Side-chain swaps in a minibinder for an Enterococcus DUF465 protein

The starting design is a 64-residue minibinder, two helices joined by an acidic loop, with no well-defined position on its target, a DUF465 domain-containing protein from Enterococcus. All structures and effects described here are computed predictions, assessed at the interface rather than measured.

Target sequence: MSTEFDERMRQLHDKYLNCSPEERKLIKQHMKKNNVLLYRKTERMKHDLLRLEAKRAQLSLDEDSKELSELEKRIIDKKTEFLKILAKVREKQARGTK

Starting design: QKLKIKSKKEFESAKRTFDMVQITEEFISLITDDDDDDEDDKEIMKSLRKLKRKYKRAIKDYLQ

Each trial alters the parent sequence, meaning the best binder so far.

What does D41S do in the binder's second helix, where the aspartate has no reliably placed partner?

Prediction: The variant is expected to bind about as well as the start. Removing this charge leaves the placement uncertain, and the swap is set aside.

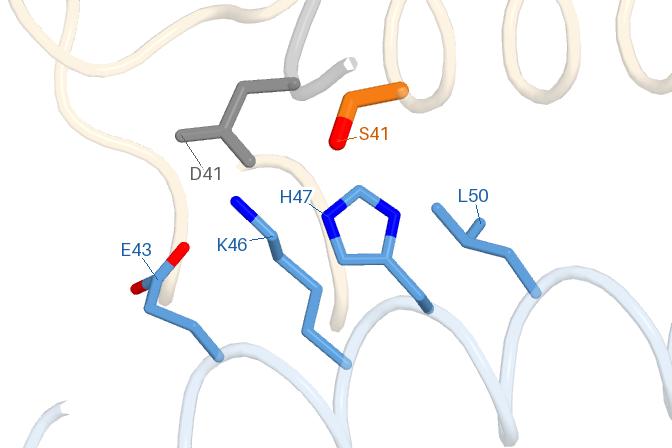
D41S, with the old side chain in gray, the new one in orange and target residues E43, K46, H47 and L50 in blue. These views use one predicted model apiece and draw its polar contacts as dashes; some don't hold up in repeat predictions, and the text doesn't count them.

What about K9H+L30F, at two first-helix positions with no established contacts?

Prediction: Neither a stronger nor a weaker binder is expected. The two new rings bring no definite docking, so the parent sequence stays.

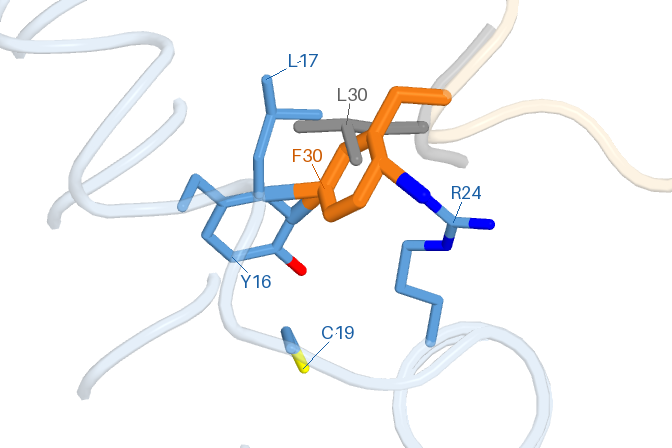
L30F near target Y16, L17, C19 and R24, with the old binder laid onto the new pose.

How does I28D+L30F fare, replacing two aliphatic first-helix residues whose partners are unknown?

Prediction: Expected binding is about the same. With an added charge and an aromatic ring, the binder's position remains unresolved, and neither swap is kept.

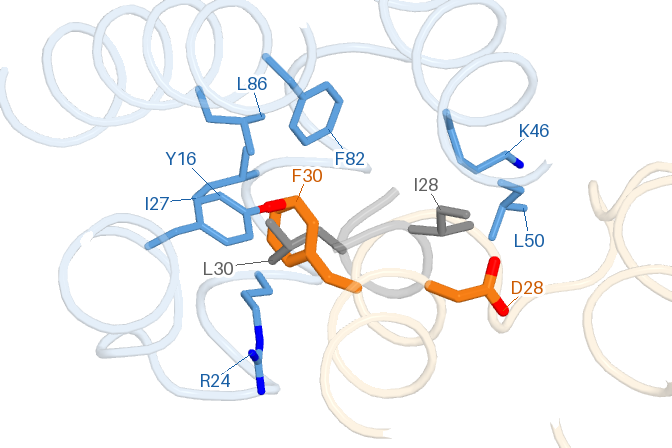
I28D+L30F among target Y16, R24, I27, K46, L50, F82 and L86.

What follows from T32D, at a loop threonine with no dependable contacts?

Prediction: This is expected to be a comparable binder. D32 forms a salt bridge with target K46, but that ion pair brings no evident advantage and the swap is dropped.

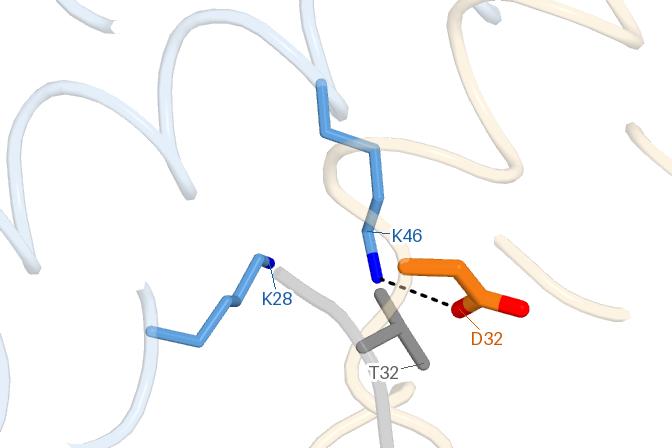
T32D beside target K28 and K46.

What happens with E10D+S47F, one swap in each helix, where neither old residue has a clear partner?

Prediction: Little change in binding is expected. The shorter acid and the added ring leave the docking in doubt, and the start remains the parent sequence.

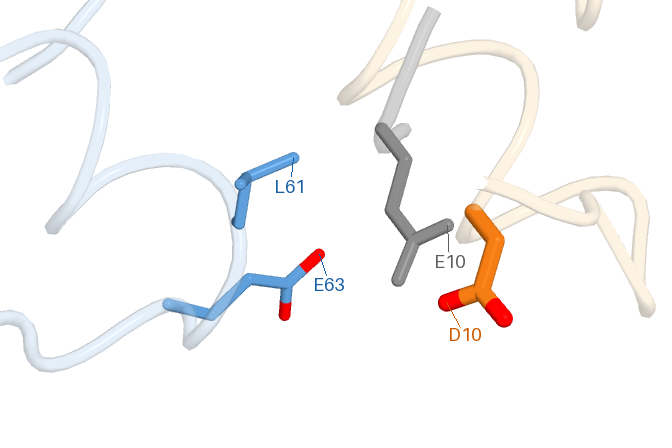
E10D near target L61 and E63.

What does D34E do, lengthening a loop acid that has no defined contacts?

Prediction: The result is expected to be a stronger binder, and it becomes the parent sequence. The binder now has a definite position, yet E34 makes no consistent contact with the target, so its own interactions do not explain the gain.

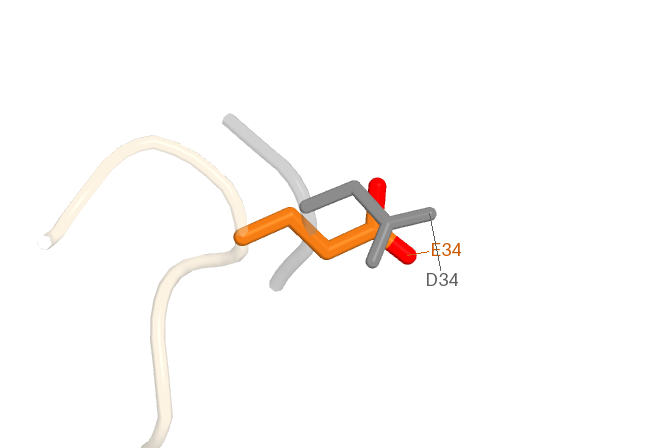
D34E, with no target residue close enough to be drawn.

How does L51F fare, where the second-helix leucine rests against target A57?

Prediction: A weaker binder is expected, so leucine stays. The complex loses its clear arrangement, perhaps because a rigid ring fits poorly this close to the target helix.

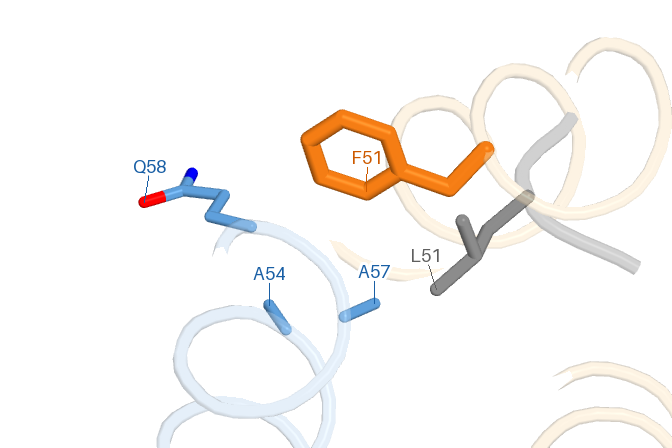
L51F beside target A54, A57 and Q58.

What about T32Q, where the loop threonine makes a backbone hydrogen bond to target K28?

Prediction: This variant is expected to be a weaker binder and is discarded. Its placement becomes uncertain. Since aspartate makes little difference here in the starting design, glutamine's extra length may be what disturbs the loop, though the backgrounds differ.

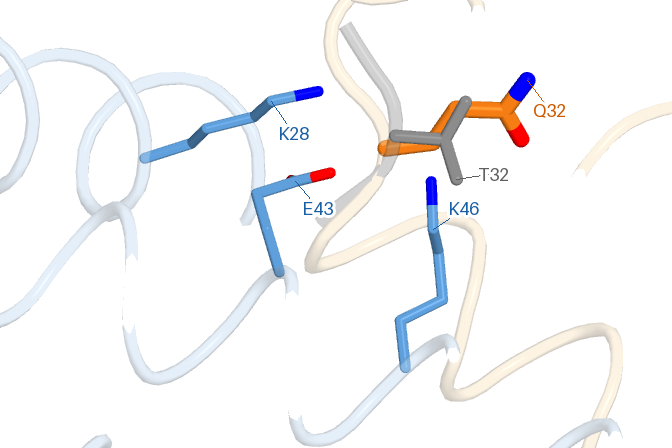
T32Q near target K28, E43 and K46.

What does F27I do in the first helix, where the phenylalanine lies against target Y16, K79, F82 and L83?

Prediction: It is expected to be a far stronger binder and is carried forward. I27 keeps target K79, F82 and L83 but gives up Y16. Farther along, binder E10 meets target D62, while binder S13 touches target L61 and hydrogen bonds to its backbone. A smaller side chain that is still hydrophobic probably lets the whole helix settle more closely.

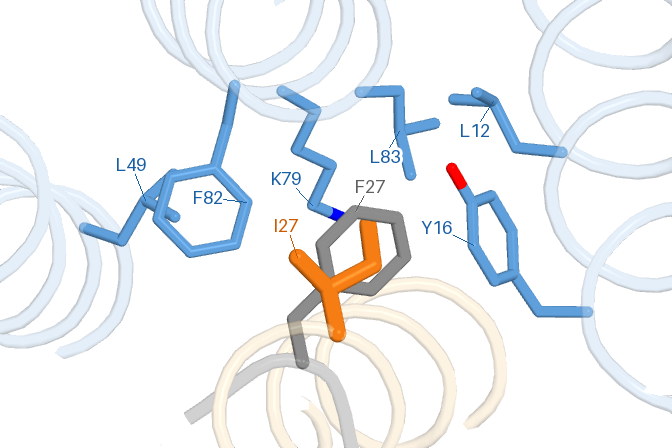
F27I among target L12, Y16, L49, K79, F82 and L83.

What happens with M20S+I23M in the first helix? Binder M20 touches target F5, R56, E72 and I75 and makes a backbone hydrogen bond to K79, while binder I23 touches target M9 and H13.

Prediction: The pair is expected to give a stronger binder and joins the parent sequence. S20 retains the contact with target F5 and the backbone bond, adding hydrogen bonds to target E53 and K79. M23 spreads across target M9, L12, H13, L17 and K79. Elsewhere, contacts form with target S2, D6 and D64, while some with Y16, K46 and R56 disappear. Serine plausibly suits the charged pair and flexible methionine the broad, largely nonpolar patch, but their contributions cannot be separated.

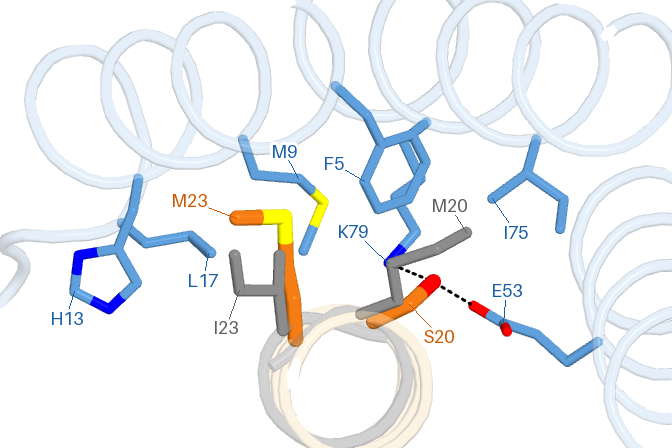
M20S+I23M with target F5, M9, H13, L17, E53, I75 and K79.

How does R16L fare? This first-helix arginine touches target S2, F5 and D6, forms a salt bridge with E72 and lies near the like-charged R56.

Prediction: A binder of similar strength is expected, and arginine stays. L16 still touches target S2 and D6. Losing the salt bridge may be offset by relief from charge repulsion.

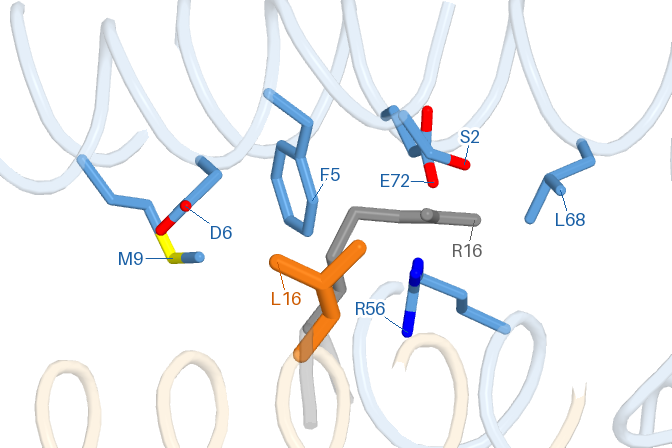
R16L among target S2, F5, D6, R56 and E72.

What follows from M45V, where the second-helix methionine leans on target L50?

Prediction: Expected binding holds level, leaving the parent sequence as it is. Valine also reaches target L50, suggesting that methionine's length is unnecessary here.

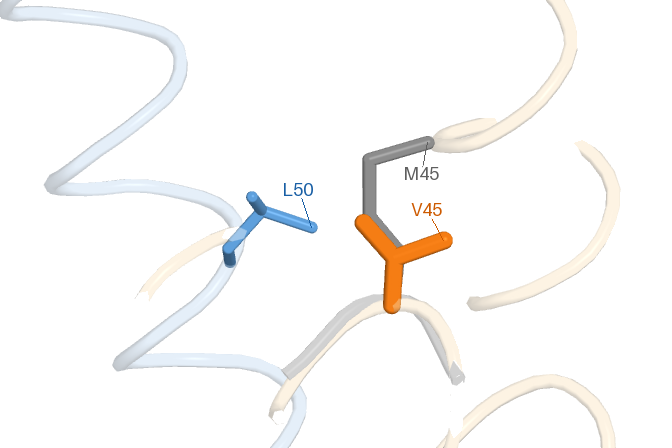
M45V beside target L50.

What about L30V, where the first-helix leucine contacts target R24 and L86?

Prediction: The variant is expected to be neither a stronger nor a weaker binder, and is not adopted. V30 keeps both partners, so a shorter hydrophobic side chain appears sufficient.

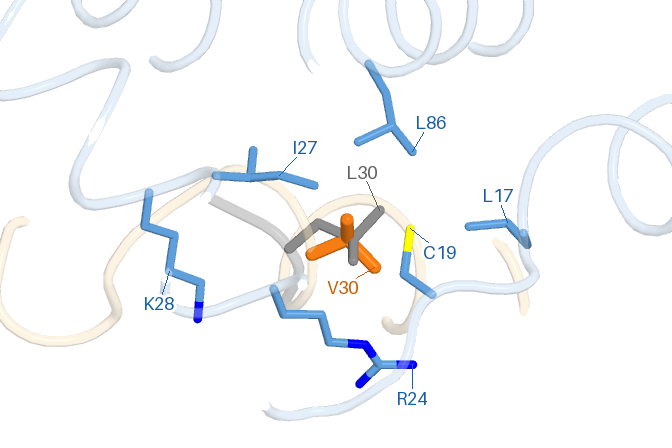
L30V near target L17, C19, R24 and L86.

What does S29Y do late in the first helix, where the serine makes a backbone hydrogen bond to target K28?

Prediction: A stronger binder is expected, and tyrosine enters the parent sequence. Y29 lies against target R24, and both it and binder T32 make backbone hydrogen bonds to that arginine. Binder V21 gains target E53 and binder I31 gains target K46, although some contacts with target D62 and D64 are lost. The broad ring may steady the arginine beside the binder's backbone.

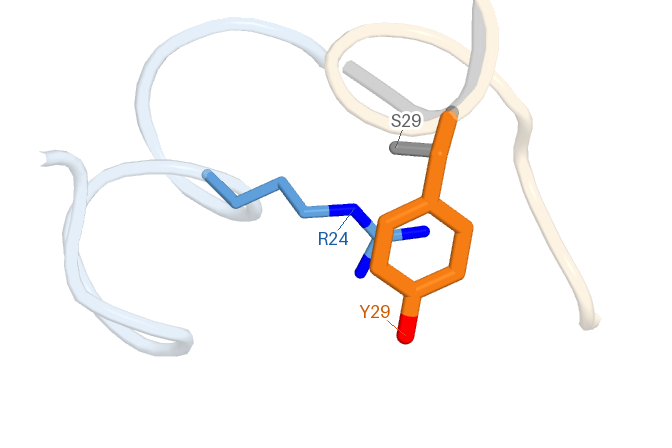
S29Y beside target R24.

How does E10R fare, where the first-helix glutamate touches target L61 and sits near the negative charge of target D62?

Prediction: This is expected to be a weaker binder, so glutamate remains. R10 keeps target L61 and forms a salt bridge with D62, but packing shifts along the helix. Despite new contacts elsewhere, binder V21, M23 and L30 lose target E53, K79 and L86, respectively. The local attraction may come at the expense of the central fit.

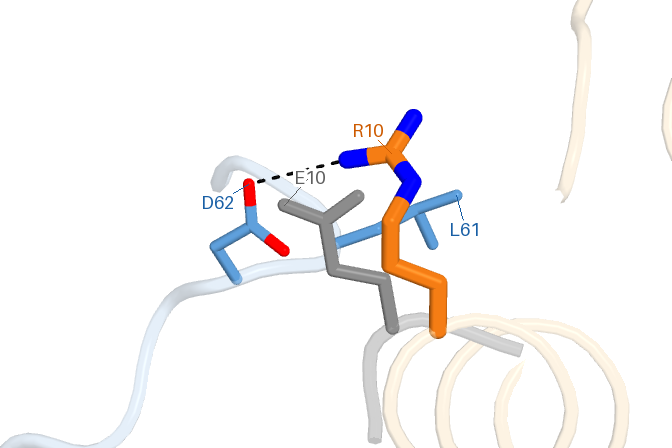
E10R with target L61 and D62.

What happens with I27K+D40T? In the first helix, binder I27 nestles among target L17, K79, F82 and L83, and in the second, binder D40 hydrogen bonds to target H47 near the like-charged E43.

Prediction: Together they are expected to make a weaker binder, and both are dropped. The binder shifts: its K27 retains only target L17 and approaches the positive R24, while its T40 just grazes target H47 and R51. Hydrogen bonds to target H13 and L61 disappear. Putting a charge into a hydrophobic patch is a likely cause, though D40T may contribute.

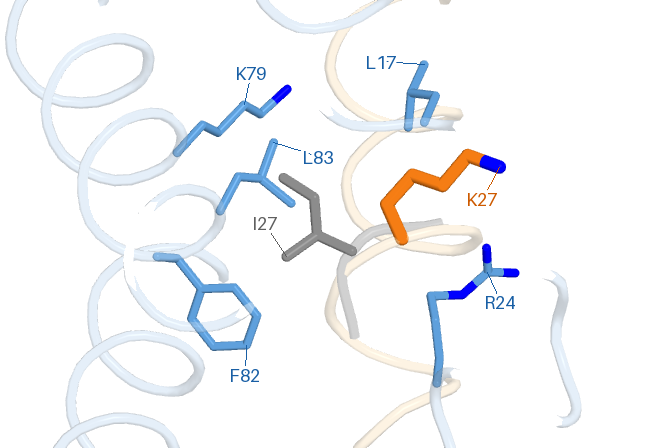
I27K among target L17, R24, K79, F82 and L83.

What follows from A14F+S20R in the first helix? Binder A14 only brushes target L61, while binder S20 touches target F5 and hydrogen bonds to E53 and K79.

Prediction: A far weaker binder is expected, and the parent sequence stands. No reliable docking remains. Arginine may disrupt serine's hydrogen bonds and repel target K79, or phenylalanine may crowd target L61; this trial cannot distinguish the two.

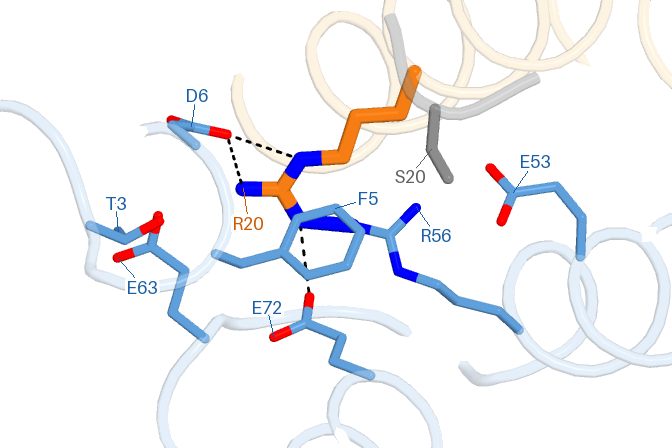
S20R near target F5, D6, E53, R56 and E72.

The best design overall carries M20S+I23M+F27I+S29Y+D34E. It is expected to be a far stronger binder than the start, and its interface is predicted with confidence.

Final sequence: QKLKIKSKKEFESAKRTFDSVQMTEEIIYLITDEDDDDEDDKEIMKSLRKLKRKYKRAIKDYLQ

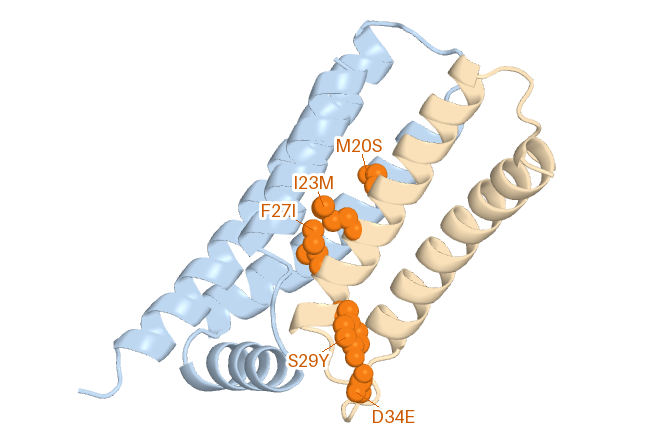
The whole final complex, with the target in pale blue, the binder in pale orange and the side chains that differ from the start as orange spheres.

The predictions favor a binder whose first helix carries most of the interface. Position 27 suits a compact hydrophobic side chain against target L17, F82 and L83. A small polar residue at 20, bonding to target E53 and K79 alongside binder T24, is favored together with a flexible nonpolar one at 23. Tyrosine suits position 29 beside target R24, and glutamate is preferred at loop position 34, which forms a salt bridge with that arginine in the final complex. In the second helix, binder I44 and L48 cover target L50, while binder L51 and Y55 meet target E53 and A57.

Binder position 16 tolerates leucine, and 30 and 45 tolerate valine, without predicted gain. The predictions argue against phenylalanine at 51, glutamine at 32, lysine at 27 paired with threonine at 40, and bulky residues at 14 and 20 together. They also disfavor arginine at 10, despite the salt bridge it offers.